Side-chain substitutions in a minibinder for a Pseudomonas carrier domain

The target, a carrier domain-containing protein from Pseudomonas: MTIALIGKIVTENLCPVLGLTHIDDSEDLFSLGMTSLHSVSLMMAIEEEFKFHFPHTALQSDNFESISKISQVVEDILKNKE

The starting design, a 79-residue minibinder: SDEIRKEIKERIELKLKYIKRVREALKDEPDKELKEKTLAATIKILLELLEMDLKKMGISPEERKAIKKEFLEKVKKNQ

Folding the sequences together gives this model.
Amino acid sequence: MTIALIGKIVTENLCPVLGLTHIDDSEDLFSLGMTSLHSVSLMMAIEEEFKFHFPHTALQSDNFESISKISQVVEDILKNKE
Amino acid sequence: SDEIRKEIKERIELKLKYIKRVREALKDEPDKELKEKTLAATIKILLELLEMDLKKMGISPEERKAIKKEFLEKVKKNQ
């Protein structure tokens, strides 16, 4: 399931640097302390995991505010590639 | 401070790396309008992310504008 894999990627990349042990799917990542450095790193990690590049319509900061929002964007991208 | 400037430089460099990856992915794309839209959208989100960080660091509006201008100049040089 996409959200579980996105949650794993986000947790692995952010929890150590933010001093957290868990991130709820709906939590605002920018409010938790996610920086632009983390955001770009996540974008690259997601593209590598799912073997795509984000289309221009997906490149909006609102889409990266939470695990849930990232998961929805990725699911939409994967559905359209089929 | 020197620590803040180093941090800003690292964030700019990672963004330039991402733009380079986008340009490479678009290298063989025949649709010129799609390439332009994708690059523009990439630069826009990276500027928004940079602005958020600079505000959190307490950087003045005038200095934030200068830093964003520097980023855009580097984007042009790396074409």

The site is largely helical. It offers the target's hydrophobic Phe30, Leu37, Val40, Met43, Met44 and Phe64, together with Ser36, Ser61, His56 and the acidic Glu47 and Glu48, while loops contribute Thr35, His53, Phe54, Leu59 and Gln60. The binder meets it with helices 1 and 2.

Every structure is computed, and every effect comes from comparing modelled interfaces, not from measurement. Each step alters the reference, meaning the best design so far, which is initially the starting design.

Suppose T42M is introduced into the binder's helix 2. What happens to binding?

Result: Predicted binding decreases. The binder's Thr42 only grazes the target's Leu59, and with methionine there the complex has no reliable placement. The longer side chain may need more room than this spot allows. The starting design remains the reference.

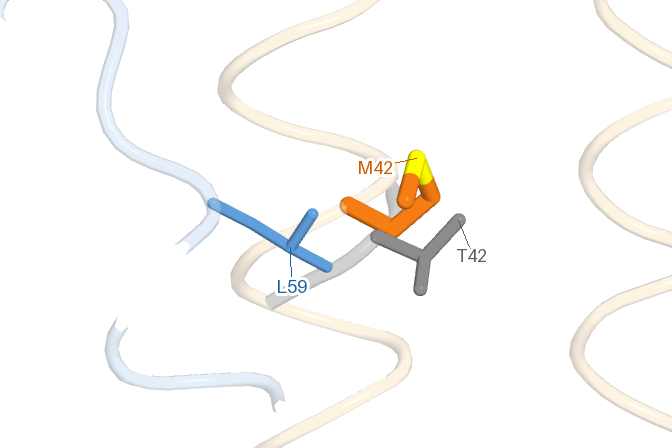
T42M beside the target's Leu59, with the old side chain in gray, the new one in orange and target residues in blue. Each close-up shows one of several predicted models, with close polar atoms joined by dashes; only those that persist from model to model count as bonds in the text.

How does a variant with K15F and R21K in helix 1 and D53G in helix 2 fare against the reference?

Result: It is predicted to fare worse and is set aside. In the reference, the binder's Lys15 and Asp53 both hydrogen-bond to the target's Ser36, and Arg21 rests on the target's Met44 while forming salt bridges with its Glu47 and Glu48. Phenylalanine and glycine cannot supply those side-chain hydrogen bonds, although lysine keeps arginine's charge. No dependable pose emerges, and the blame cannot be divided among the three.

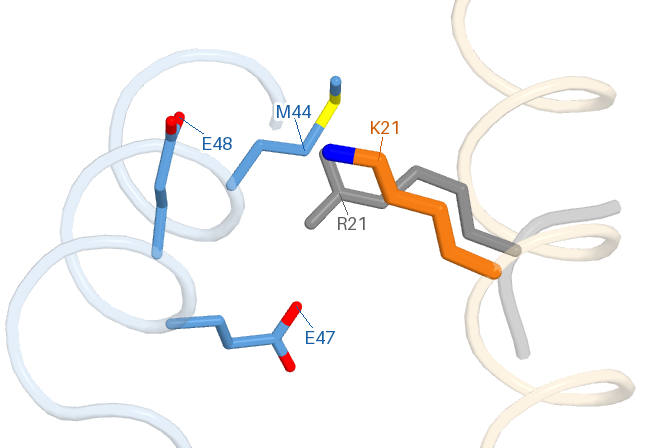
R21K with the target's Met44, Glu47 and Glu48.

Does L14W, in helix 1, weaken or strengthen the association with the target?

Result: It weakens the predicted association. The binder's Leu14 lies against the target's Leu37 and Val40, whereas the tryptophan variant has no convincing bound arrangement. Both residues are hydrophobic, so the bulk of the rigid indole ring is the likelier problem. Leucine stays.

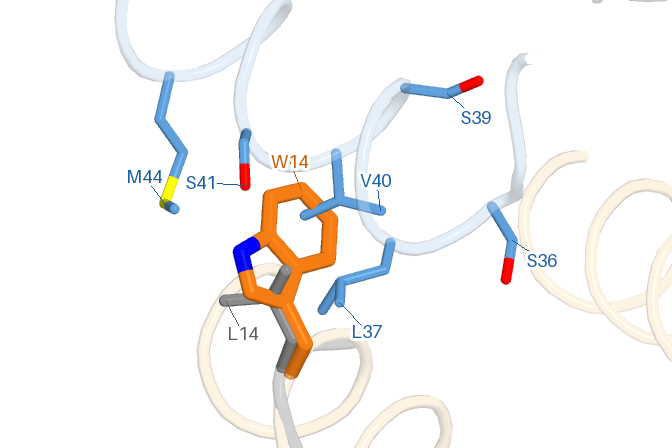
L14W laid onto the earlier design's pose, near the target's Leu37, Val40, Ser41 and Met44.

What consequence do R11A in helix 1 and K37S and I45T in helix 2 together have for binding?

Result: Binding is expected to become weaker, and the reference is unchanged. The binder's Arg11 touches the target's Thr35, Lys37 touches its His56, and Ile45 sits among its Leu59, Gln60, Ser61 and Phe64. All three replacements are smaller, and threonine brings a hydroxyl to a partly hydrophobic patch. Lost packing could explain why the variant's placement is uncertain, but no single substitution is isolated.

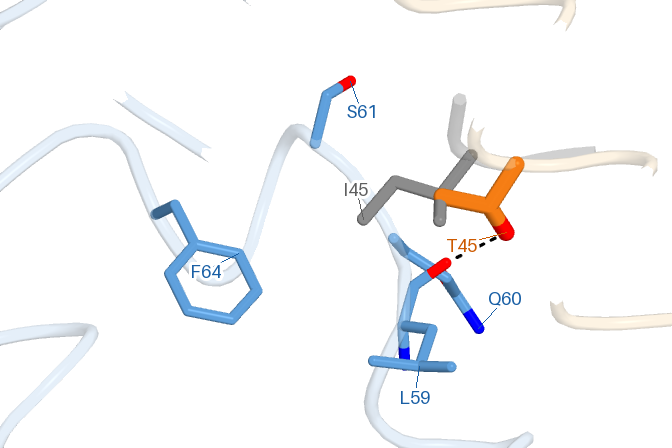
I45T with the target's Leu59, Gln60, Ser61 and Phe64.

If V22R is made in helix 1, what happens to binding?

Result: Predicted binding increases greatly. The binder's Val22 makes no consistent contact, but arginine reaches a target loop, lying against His53 and hydrogen-bonding to the backbone of Phe54. Next door, the binder's Arg21 gains packing against the target's Glu47 and loses its salt bridge to the target's Glu48. A long hydrogen-bond donor seems to turn an idle position into an extra anchor. This variant becomes the reference.

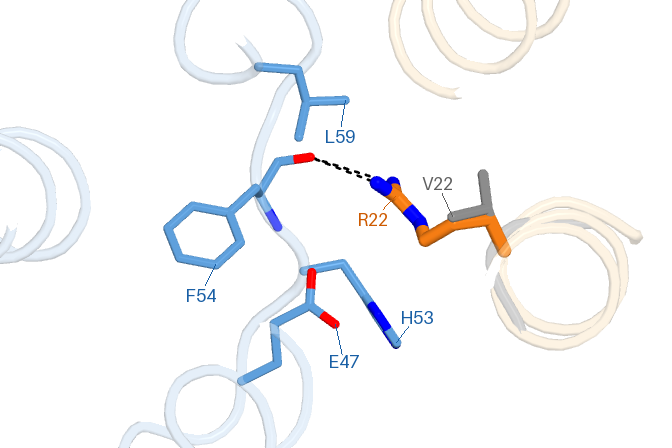
V22R with the target's Glu47, His53, Phe54 and Leu59.

How does E48Y, in the binder's helix 2, compare with the reference?

Result: It fares worse in the prediction. The binder's Glu48 hydrogen-bonds to the target's Ser61. Tyrosine merely leans on that serine, and the binder's Ile45 loses its own contact with it. An aromatic ring may be a poor partner for this small polar residue. Glutamate is kept.

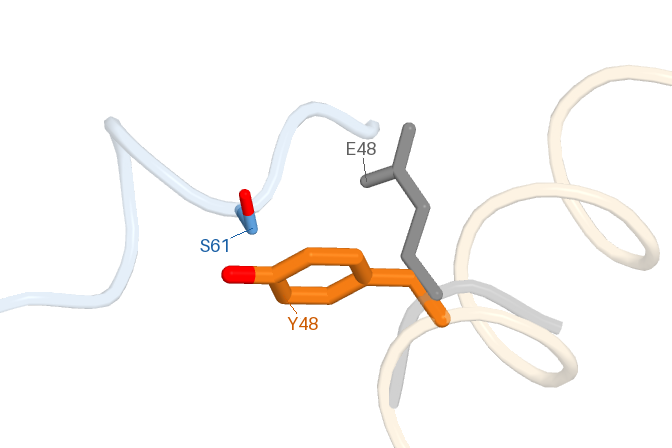
E48Y with the target's Ser61.

Does E48H, at the same binder position, weaken or strengthen the association?

Result: The modelled association weakens. Histidine preserves the hydrogen bond to the target's Ser61, so the contacts do not explain the decline. Taken with tyrosine, this suggests that glutamate's charge or flexibility matters more than that bond alone. The reference stands.

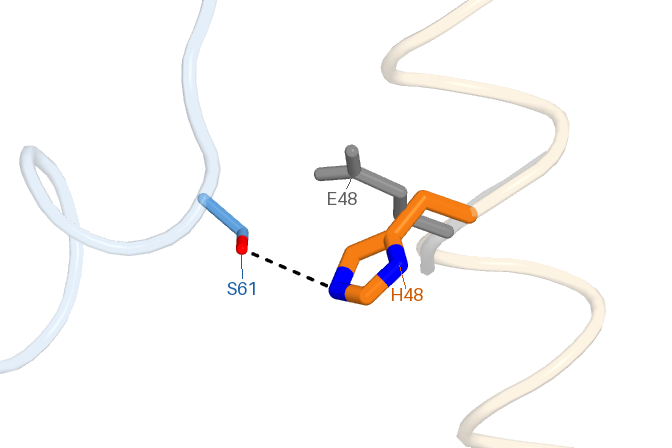
E48H with the target's Ser61.

What consequence do L46V, L49I and K56F, all in helix 2, have for binding?

Result: Predicted binding becomes much weaker, and none is kept. In the reference, the binder's Leu46 brushes the target's Val40, Leu49 nestles against its Phe30, Ser36 and Ser39, and Lys56 hydrogen-bonds to the Phe30 backbone. The variant cannot be placed with confidence. Phenylalanine has no side-chain donor, and valine and isoleucine branch close to the backbone, which suits a helix less than leucine does. Any of these could contribute.

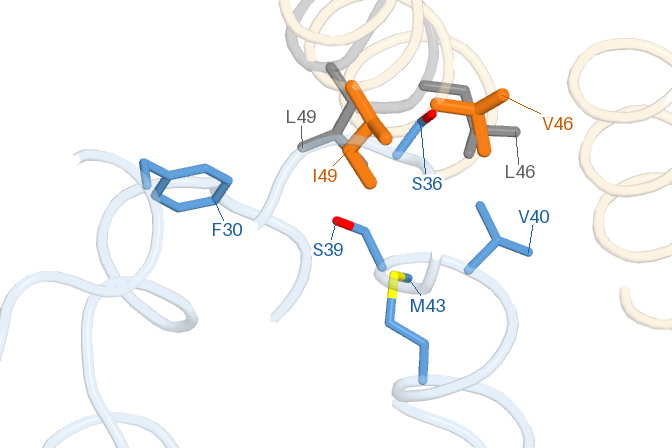
L49I and L46V with the target's Phe30, Ser36, Ser39, Val40 and Met43.

Suppose helix 2 receives A41K. What happens to binding?

Result: Computed binding decreases sharply. The binder's Ala41 fits against the target's His56 and Leu59, while lysine keeps only His56. The binder's Arg22 also loses the target's His53, Ile45 loses its Ser61, and Arg21 stops packing on its Glu47. Salt bridges appear, from Arg21 to the target's Glu48 and from Arg22 to its Glu47, but do not compensate. A long charged side chain probably disturbs a close fit, and alanine stays.

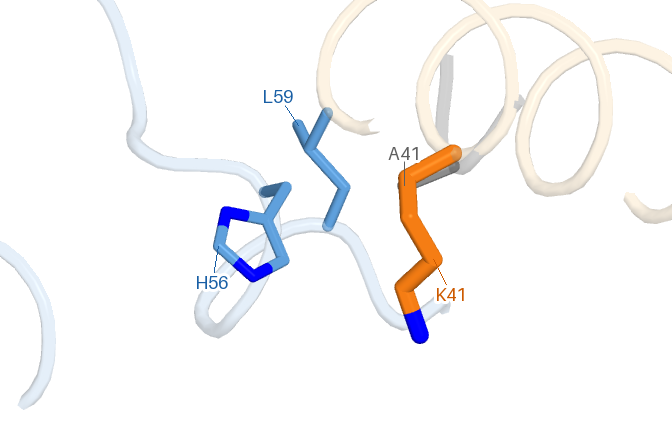
A41K with the target's His56 and Leu59.

How does the L14I variant, altered in helix 1, fare against the reference?

Result: It is predicted to fare better. Isoleucine keeps leucine's contacts with the target's Leu37 and Val40 and adds Ser41 and Met44, although the binder's Leu49 loses touch with the target's Ser39. Since isoleucine is the same size as leucine and tryptophan does worse, this patch appears to reward shape over bulk. L14I joins V22R in the reference.

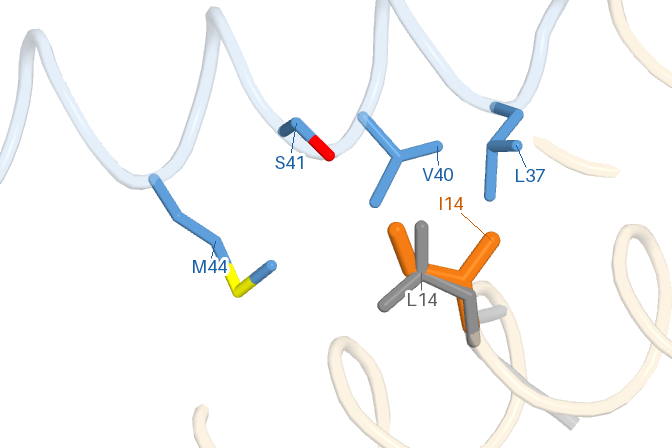
L14I with the target's Leu37, Val40, Ser41 and Met44.

Does D53E, in helix 2, weaken or strengthen the association?

Result: It greatly weakens the predicted association. Like the binder's Asp53, glutamate contacts the target's Thr35 and Ser36 and hydrogen-bonds to both the side chain and backbone of Ser36. The contacts therefore leave the drop unexplained. Possibly the extra methylene makes the same bonds costlier to form. Aspartate is retained.

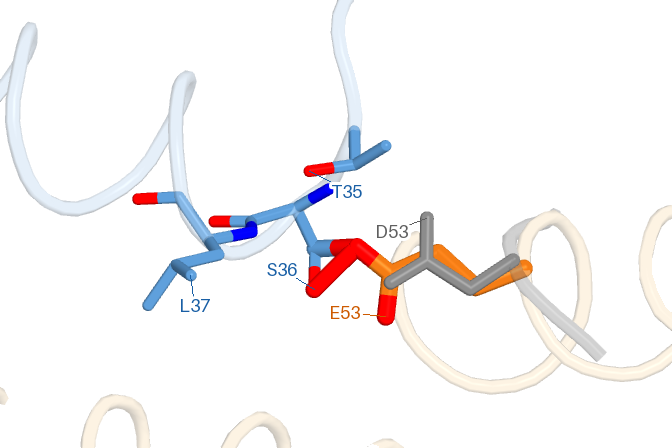
D53E with the target's Thr35, Ser36 and Leu37.

What consequence do R21L and A25K in helix 1, with K56R in helix 2, have for binding?

Result: Binding is expected to become far weaker, so the reference holds. Leucine at binder position 21 still touches the target's Met44 but cannot form arginine's salt bridges to its Glu47 and Glu48. Lys25 contacts the target's His53 as alanine does, and Arg56 adds a hydrogen bond to the target's Met34 backbone alongside the one to Phe30.

Elsewhere, the binder's Ile14 loses the target's Ser41 and Met44, Arg22 trades its His53 for a salt bridge to its Glu47, and Leu49 regains its Ser39. Removing a positive charge beside two glutamates is a plausible cause, though it is not tested alone.

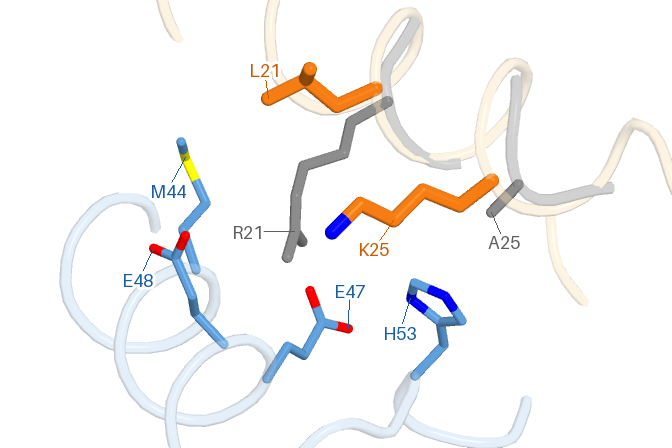
R21L and A25K with the target's Met44, Glu47, Glu48 and His53.

If Y18K is introduced into helix 1, what happens to binding?

Result: Predicted binding falls steeply. The binder's Tyr18 covers the target's Val40, Met43, Met44 and Glu47 and hydrogen-bonds to that glutamate. With lysine, no trustworthy pose is found. Lysine could in principle pair with Glu47, but it probably cannot replace a broad ring on the hydrophobic surface. Tyrosine stays.

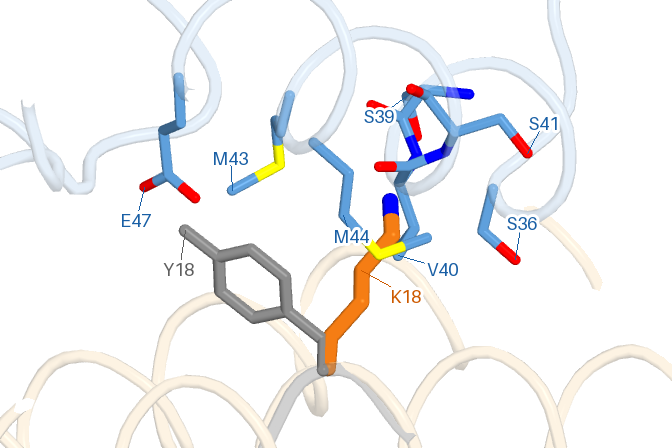
Y18K laid onto the earlier design's pose, near the target's Val40, Met43, Met44 and Glu47.

How does a variant with R11M in helix 1 and K37H and D53V in helix 2 compare with the reference?

Result: It fares far worse in the prediction and is dropped. The reference has the binder's Arg11 against the target's Thr35 and Asp53 bonded to its Ser36, while Lys37 lies near its His56 in the starting design. The variant's position on the target is unresolved. Valine cannot make aspartate's side-chain hydrogen bonds, and D53E shows this position is sensitive, but the other two substitutions may share responsibility.

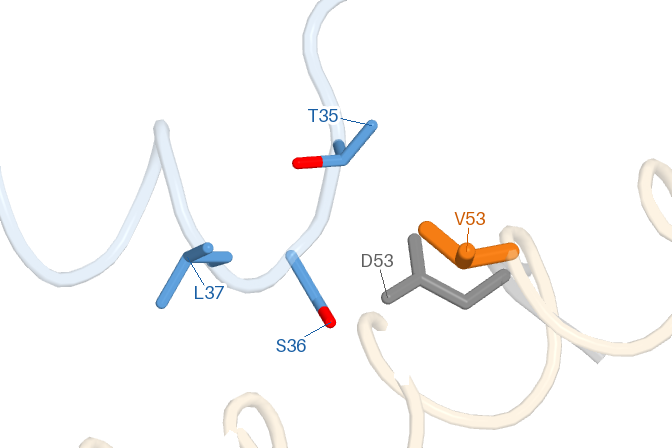
D53V with the target's Thr35, Ser36 and Leu37.

Does M52R, in helix 2, weaken or strengthen the association?

Result: It strengthens the modelled association. The binder's Met52 rests on the target's Phe30. Arginine keeps that contact and adds a salt bridge to the target's Glu65, while the binder's Leu49 recovers its contact with the target's Ser39. Arginine's long stem can apparently stand in for methionine while its tip reaches a nearby acid. M52R enters the reference.

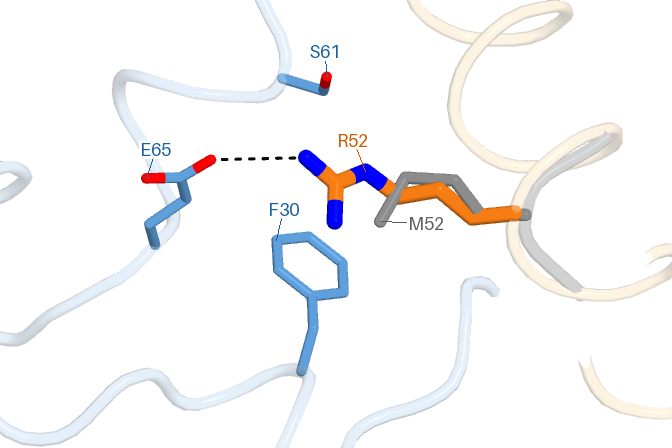
M52R with the target's Phe30, Ser61 and Glu65.

What consequence do K15M in helix 1 and T42V and I45L in helix 2 have for binding?

Result: Predicted binding becomes stronger, and all three are carried forward. The binder's Met15 gives up lysine's hydrogen bond to the target's Ser36 and only skims its Ser36 and Val40. Val42 settles against the target's Leu59, which threonine only grazes. Leu45 keeps the target's Leu59, Gln60 and Ser61 and exchanges Phe64 for Met43.

The binder's Arg22 gains a salt bridge to the target's Glu47, and Lys37 gains contact with its His56. Three links disappear: binder Arg11 to target Thr35, binder Glu48 to target Ser61, and binder Arg52 to target Glu65. Better hydrophobic packing may outweigh these losses, but no one substitution can take the credit.

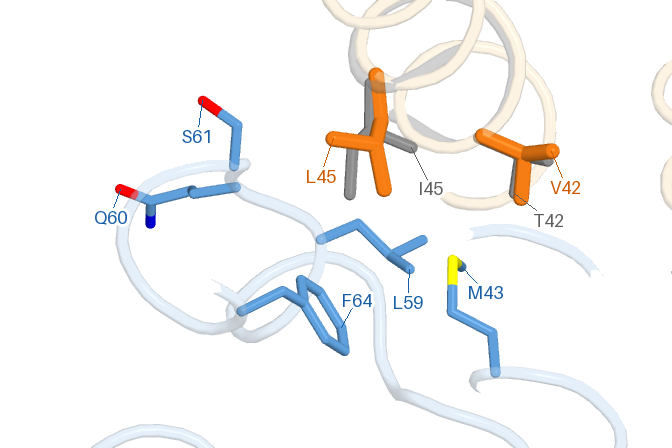
I45L and T42V with the target's Met43, Leu59, Gln60, Ser61 and Phe64.

The best design overall carries L14I, K15M, V22R, T42V, I45L and M52R. Its interface is modelled with confidence, and it is predicted to bind far better than the start.

Its sequence: SDEIRKEIKERIEIMLKYIKRRREALKDEPDKELKEKTLAAVIKLLLELLERDLKKMGISPEERKAIKKEFLEKVKKNQ

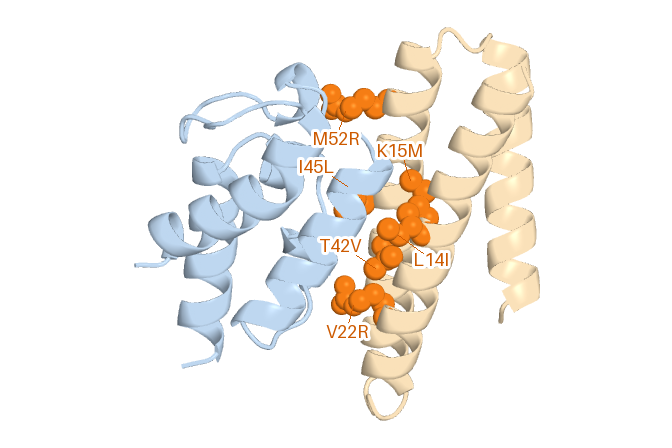
The whole final complex, with the target in pale blue, the binder in pale orange and side chains that differ from the start as orange spheres.

On binder helix 1, the predictions favor isoleucine at 14 and tyrosine at 18 to cover the target's hydrophobic surface around Val40 and Met44. They favor arginine at 22 to reach the target's His53 and Phe54 loop, and the best design keeps Arg21 beside the target's Glu47.

On helix 2, they favor a small alanine at 41, glutamate at 48, arginine at 52 against the target's Phe30, and the short aspartate at 53 for its Ser36. Val42 and Leu45 by the target's Leu59 are supported only as part of a group, and Leu49 and Lys56 by its Phe30 are never changed alone.

The predictions disfavor tryptophan at binder position 14, lysine at 18 or 41, methionine at 42, tyrosine or histidine at 48, and glutamate at 53. Overall they favor closely fitted hydrophobic side chains with long arginines alongside, and an added salt bridge or a preserved hydrogen bond does not by itself promise a better design.